Client: The target is an HPt domain-containing protein, with this sequence: MSIPGAEDQIDPATFEQILEMDEDEVEREFSKSIVYDFFGQADQTFKKMDKELEKKEGKYLKELSELGHFLKGSSATLGLTKVKDSCEKIQHYGQLKDDAGTKDITEDKAQENLAKIIKQAKTEFTDVKEILKEFYQDKGDDEEEEEEEAPAAAAAAKA

The starting binder is: SMSPEERKQRRIRELLAEIAEVLRLIFKVHGNSGENGVSPELDKAFDDGTDKLKELFKALMEAKA

Predicted starting complex, target first:
């Protein structure tokens, strides 16, 4: 029960396990609520990451690493492979480590890498959010949520 | 009193219910960390939840076999 064209972004085996928890395969109230709870939490987490990286006050790198760790775990639970991998890099850079988490990097390099990878993770999150909104058929009305998060092609169609 | 197949399906349902409960706990813990910062207690609760989930998914796969 895969989402066509999304296997690189959403692991089918993991996501199917979430879908099996639904009592009603038409409404899918439980899995949808879990996925949409994740959307809200991810949005808040990315905003917190931006704030920490902008301020650079106190133990901001430790905070960024822990935020990356939490979002990595949540993403992995839903099978969001690209988001999970990017959050792992956030975790490592906040620890002053390279991509693999094995070699030390400078704080200046970590800041540079964090700015790039947080932007990448947001893009990956937005992409899977759109895919999952379509899966749950949350586009039936005016597509307000998809229009704000939709790819350029969908936005062009509305123009 | 239950057949082998009925026992298998009950086990699967029980595992799904536990998985659902753990998932909701994990996401509530994640939301709280975003607002109040990260604490050792919150970090441990999150890790315990994800570890339990891995065990439950493994048990689910075994029950389905």
């Amino acid at each position: 029960m895969s989402i066509p064209g999304a296997e690189d972004q959403i692991d089918p085996a993991t996501f199917e396990q979430i879908l099996e928890m639904d009592e009603d395969e038409v409404e899918r109230e439980f899995s949808k609520s879990i996925v949409y709870d994740f959307f809200g939490q991810a949005d808040q987490t990315f905003k917190k990451m931006d704030k920490e990286l902008e301020k650079k006050e106190g133990k901001y790198l430790k905070e960024l690493s822990e935020l990356g760790h939490f979002l990595k775990g949540s993403s992995a639970t839903l099978g969001l492979t690209k988001v999970k991998d990017s959050c792992e890099k956030i975790q490592h850079y906040g620890q002053l480590k390279d991509d693999a988490g094995t070699k030390d990097i400078t704080e200046d390099k970590a800041q540079e890498n964090l700015a790039k990878i947080i932007k990448q993770a947001k893009t990956e999150f937005t992409d899977v959010k759109e895919i999952l909104k379509e899966f749950y058929q949350d586009k039936g009305d005016d597509e307000e949520e998809e229009e704000e998060e939709a790819p350029a092609a969908a936005a062009a169609a509305k123009a | 009193s239950m057949s082998p197949e009925e026992r298998k399906q009950r086990r699967i349902r029980e595992l799904l219910a536990e998985i659902a409960e753990v998932l909701r706990l994990i996401f509530k813990v994640h939301g709280n960390s975003g607002e109040n910062g990260v604490s050792p207690e919150l970090d441990k609760a999150f890790d315990d939840g994800t570890d339990k989930l891995k065990e439950l998914f493994k048990a689910l796969m075994e029950a389905k076999a």

Consultant: All structures and effects discussed here are computed, not measured in experiments.

Client: The first step is K64H, in the binder's second helix. What happens?

Consultant: It is predicted to impair binding. Neither version can be placed reliably on the target, so contacts offer no explanation. The starting design remains the parent, the best design so far, on which the next mutation is made.

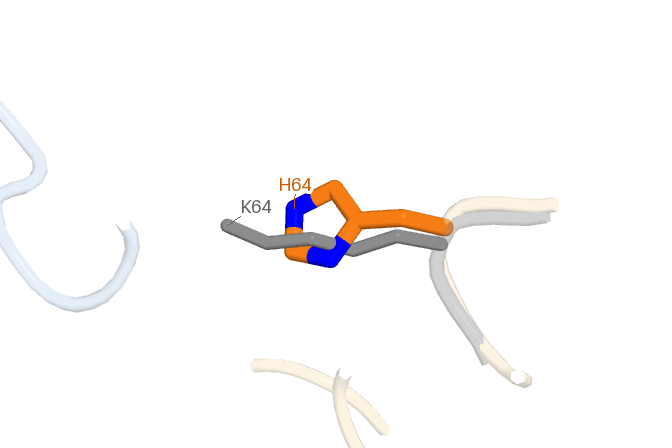
K64H, with the old binder laid onto the new pose, old side chain gray and new orange; target residues, blue in close-ups, are too distant to draw here. Throughout, dashed lines are the polar contacts of just the one model drawn; a bond that most other predictions lack is treated as absent in the text.

Client: What about S33I, in the first helix?

Consultant: Predicted affinity rises. The binder now takes up a well-defined position, with I33 against the target's F70. A branched hydrocarbon probably suits that aromatic ring better than a small, polar serine does. This variant becomes the parent.

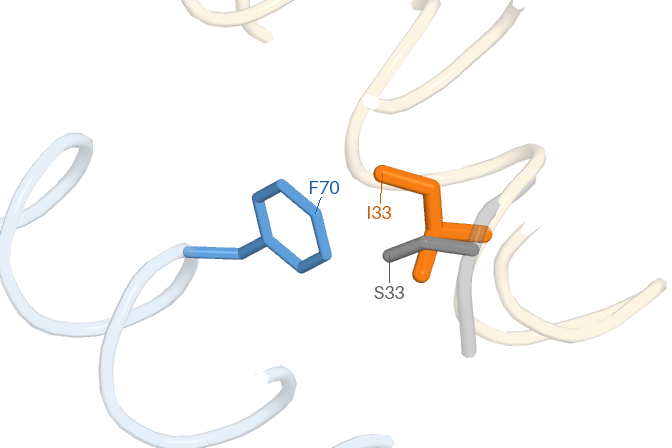
S33I beside the target's F70.

Client: And A20W+F46S, one mutation in each helix?

Consultant: The pair is predicted to be deleterious. In the parent, A20 touches the target's F30, and F46 lies over its F70 and G73. The variant has no dependable placement. Tryptophan may crowd its site, or serine may leave a hollow, but this step cannot separate the two. Neither is kept.

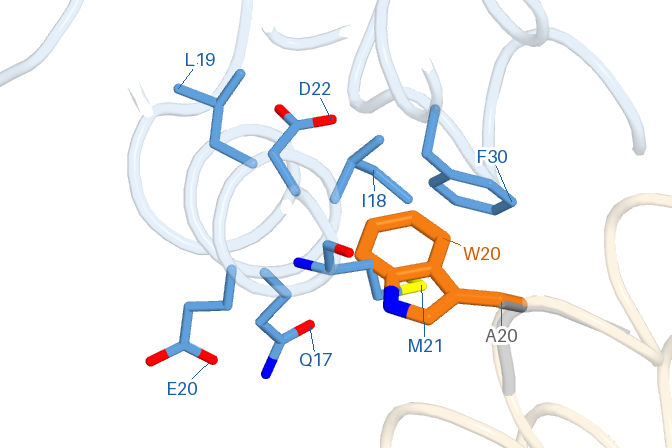
A20W laid onto the earlier design's pose, with target residues including I18, M21 and F30.

Client: What does L16G do in the first helix?

Consultant: Predicted binding is weaker, so the parent stands. Leucine rests against the target's E20 and M21, whereas glycine only grazes M21 and F30. Nearby, the binder's A20 and L23 shift from the target's F30 to its I34, and the binder's R13 gains a salt bridge to the target's E23. That apparently fails to make up for the missing side chain, and glycine may also loosen the helix.

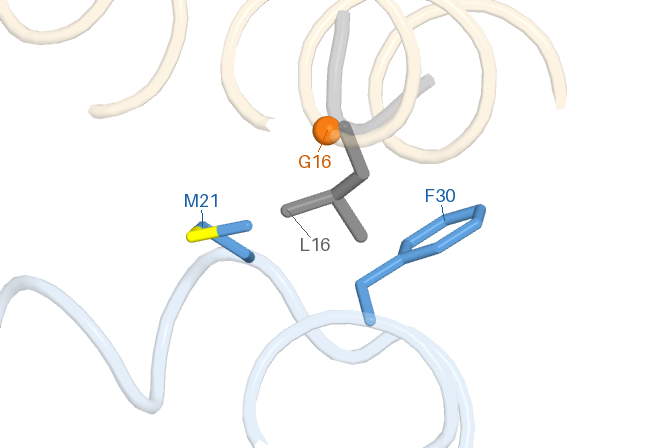
L16G, with the old binder laid onto the new pose, near the target's M21 and F30.

Client: How does F27L, in the same helix, fare?

Consultant: Predicted affinity falls. The binder's F27 nestles among the target's I34, F38, Q41, S74 and L78, with a backbone hydrogen bond to Q41. With leucine, the complex cannot be modelled with confidence. This largely hydrophobic pocket seems to need the size and flat shape of the ring, so F27 stays.

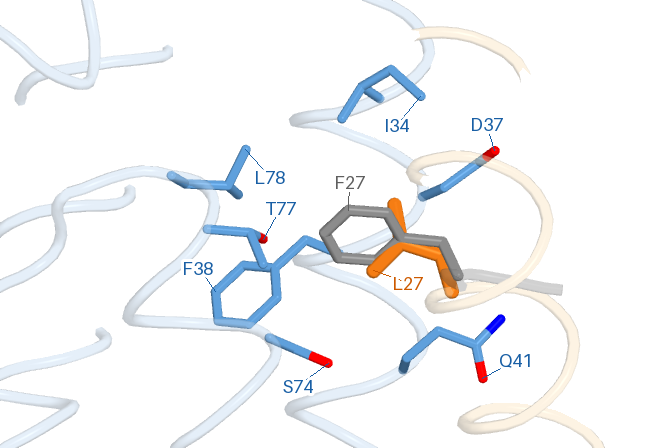
F27L among target residues including I34, F38, Q41, S74 and L78.

Client: What about G34I, at the end of the binder's first helix?

Consultant: It is predicted to improve binding greatly. Glycine hardly reaches the target's Q44 and K48. Isoleucine sits against the target's Q41 and Q44 and makes a backbone hydrogen bond to K48. Elsewhere, the binder's L60 meets the target's Q17, while its H30 and V38 lose their links to the target's T45 and E66, respectively. Even polar side chains such as glutamine have carbon stems, and covering them plausibly contributes to the gain. The parent now carries S33I+G34I.

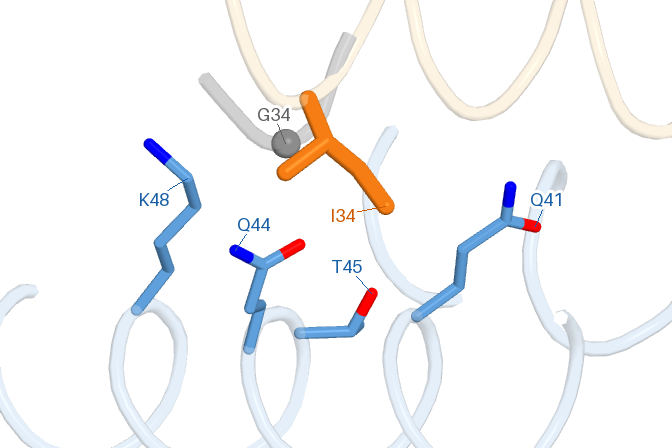
G34I with the target's Q41, Q44, T45 and K48.

Client: And A20F, in the first helix?

Consultant: It is predicted to be neutral. Phenylalanine keeps alanine's contacts with the target's M21 and F30 and also reaches the target's I34. Other contacts appear elsewhere, but the binder's L23 and R24 both leave F30, and its D43 leaves the target's F70. Gains and losses may cancel, and alanine is retained.

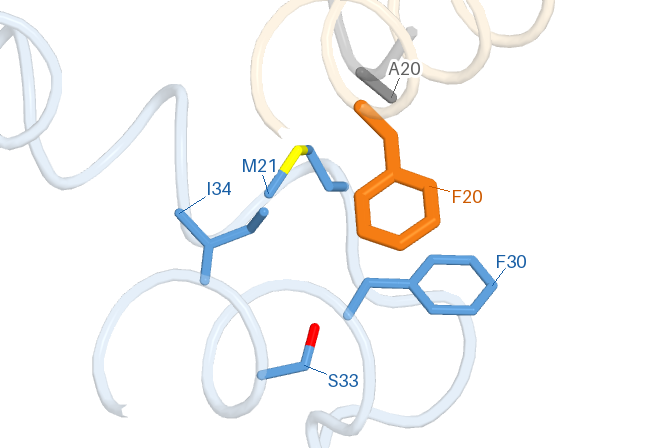
A20F with the target's M21, F30, S33 and I34.

Client: What comes of L16I+F57V, in the first and second helices?

Consultant: Predicted affinity is about the same. Isoleucine holds on to the target's M21 but not E20. Valine only skims the target's Q17, where phenylalanine rested, and the binder's L60 loses Q17 too. This patch appears to tolerate lighter contact. The parent is unchanged.

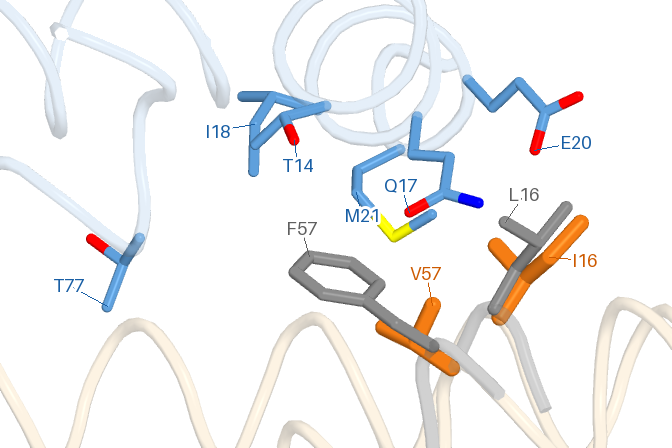
L16I+F57V with target residues including Q17, E20 and M21.

Client: How about F46N, in the second helix?

Consultant: The variant is predicted to bind far more weakly and is dropped. Phenylalanine covers the target's F70 and G73, while asparagine scarcely meets F70. Hydrogen bonds from the binder's H30 and D47 to the target's Q41 and H69 also disappear. Glycine has no side chain, so G73 probably leaves a flat patch that a broad ring can cover and a short amide cannot.

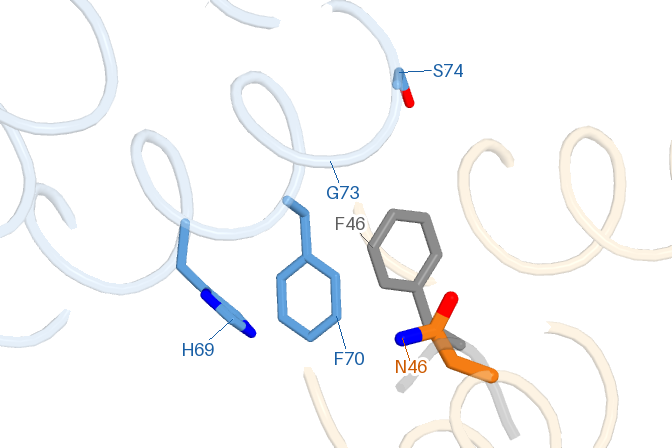
F46N with the target's H69, F70, G73 and S74.

Client: What happens with H30F+L60K, again one in each helix?

Consultant: Predicted binding hardly changes. The binder's H30 forms hydrogen bonds with the target's Q41 and S74 and lies against Q41, F70 and L71. Phenylalanine gives up those bonds but touches the same residues. Lysine keeps leucine's contact with the target's Q17, adding a hydrogen bond to it and a salt bridge to the target's E20. Such polar pairings may yield little because they compete with water. Neither mutation is carried forward.

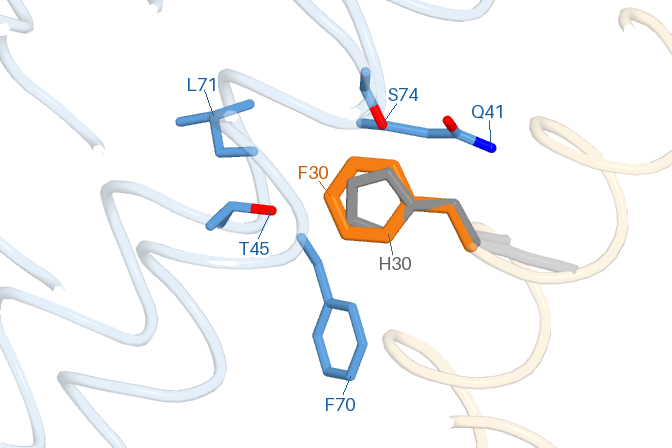
H30F with the target's Q41, T45, F70, L71 and S74.

Client: And I34Y, in the binder's first helix?

Consultant: Predicted affinity falls sharply. Tyrosine touches the target's Q44 and K48, but lacks isoleucine's contact with Q41 and the backbone hydrogen bond to K48. The binder's D43 also comes away from the target's F70. The long, rigid ring presumably cannot settle where a compact side chain does. Isoleucine stays.

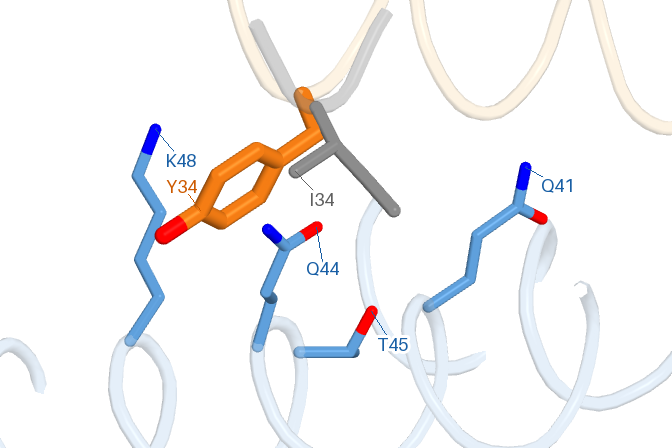
I34Y with the target's Q41, Q44, T45 and K48.

Client: What does L16R do, earlier in that helix?

Consultant: It is predicted to be neutral, and the parent keeps leucine. Arginine still lies against the target's M21 and turns the contact with its E20 into a salt bridge, though some contacts elsewhere lapse. Since leucine, isoleucine and arginine are tolerated and glycine is not, what seems to count is a side chain that reaches M21.

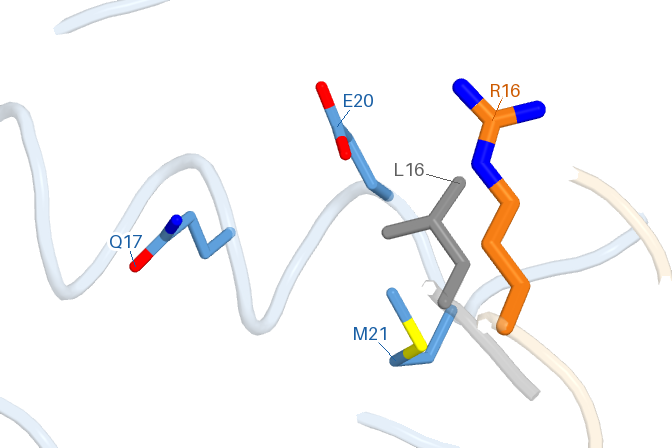
L16R with the target's Q17, E20 and M21.

Client: What about H30F alone?

Consultant: Predicted affinity stays level. The ring again loses histidine's hydrogen bonds while fitting against the target's Q41, F70, L71 and S74, so nonpolar contact may compensate. This also suggests that L60K contributes little in the earlier pair. H30 remains.

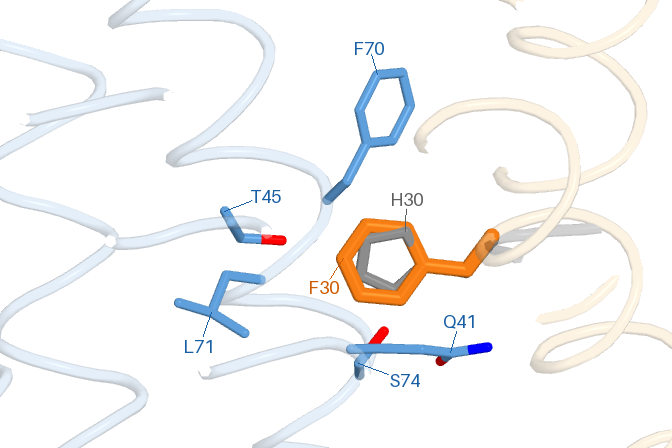
H30F among the target's Q41, T45, F70, L71 and S74.

Client: How does F46M, in the second helix, turn out?

Consultant: It is predicted to be strongly deleterious. Methionine reaches the target's F70 but, unlike phenylalanine, misses G73. The binder's D47 loses its hydrogen bond to the target's H69, as it does with F46N, and its L60 leaves the target's Q17. Hydrophobicity alone seems insufficient without the flat aromatic face, so the parent keeps F46.

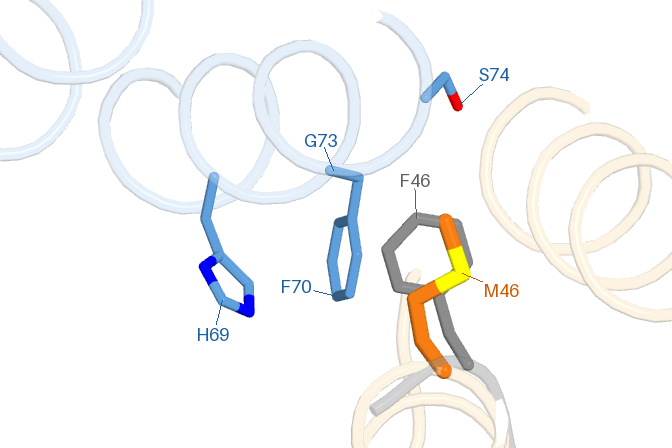
F46M with the target's H69, F70, G73 and S74.

Client: And I34H+K64Y, at the ends of the binder's two helices?

Consultant: Predicted binding is much weaker, and both are discarded. In the parent, I34 engages the target's Q41, Q44 and K48, and K64 forms a salt bridge with its E20. The variant's position is too uncertain to show what replaces these. Harm from a ring at position 34 would agree with I34Y, but losing the lysine's charge could matter too.

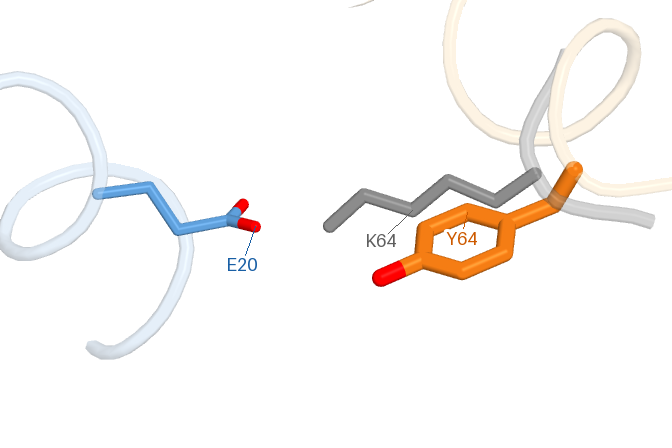
K64Y laid onto the earlier design's pose, near the target's E20.

Client: What about D43H+L53H, both in the second helix?

Consultant: Together they are predicted to be beneficial, giving a new parent. The binder's D43 touches only the target's F70, whereas H43 touches H69 as well. H53 rests on the target's T77, as leucine did. Along the same helix, T50 now meets the target's G73, and F57 its A13 and T14. The helix may be seated more snugly, but neither mutation can be credited alone.

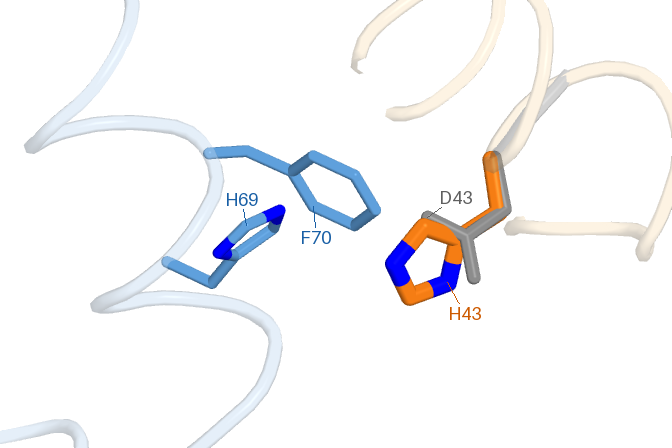
D43H with the target's H69 and F70.

Client: And H30N+H43Y, in the first and second helices?

Consultant: The pair is predicted to bind about as tightly as the parent, which is retained. Asparagine keeps the hydrogen bond and contact with the target's Q41 but loses its S74, F70 and L71. Tyrosine keeps the target's H69 and F70 and adds E66. Both mutations may be harmless, or one may offset the other.

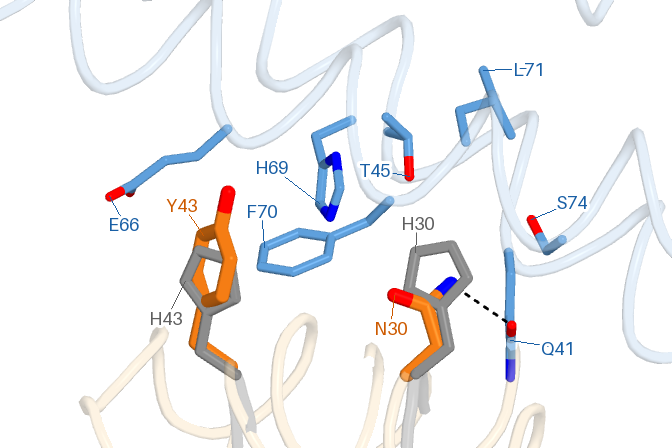
H30N+H43Y with target residues including Q41, E66, H69 and F70.

Client: Which design is best overall?

Consultant: The one carrying S33I+G34I+D43H+L53H, which is predicted to bind far more tightly than the start. Its sequence is: SMSPEERKQRRIRELLAEIAEVLRLIFKVHGNIIENGVSPELHKAFDDGTDKHKELFKALMEAKA

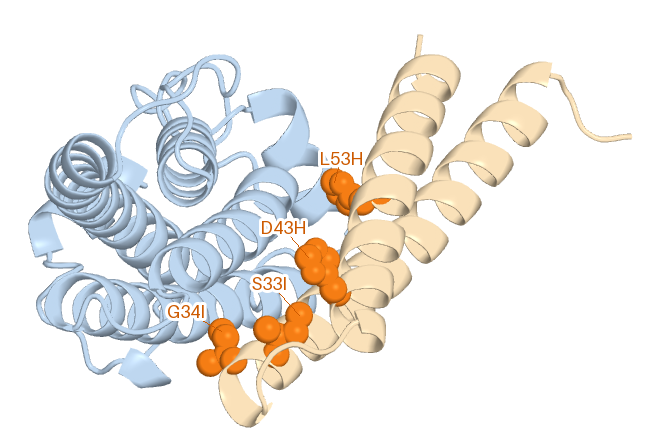
The whole final complex, target pale blue and binder pale orange, with side chains that differ from the start as orange spheres.

Client: What does this target want from a binder?

Consultant: The predictions favor two aromatic anchors on the binder: F27 in the pocket lined by the target's I34, F38, S74 and L78, and F46 across its F70 and G73. They also favor compact, branched hydrophobic residues at binder positions 33, against the target's F70, and 34, against its Q41 and Q44. Histidines at binder positions 43 and 53 are favored as a pair, the first beside the target's H69 and F70, the second on its T77.

Other binder positions look more forgiving. Position 16 appears to need a side chain that reaches the target's M21, and positions 20 and 30 accept phenylalanine without gain. New salt bridges to the target's E20 bring no clear predicted benefit. The changes to avoid, by these predictions, are glycine at 16, leucine at 27, glycine or tyrosine at 34, and trading the ring at 46 for a small polar or flexible side chain.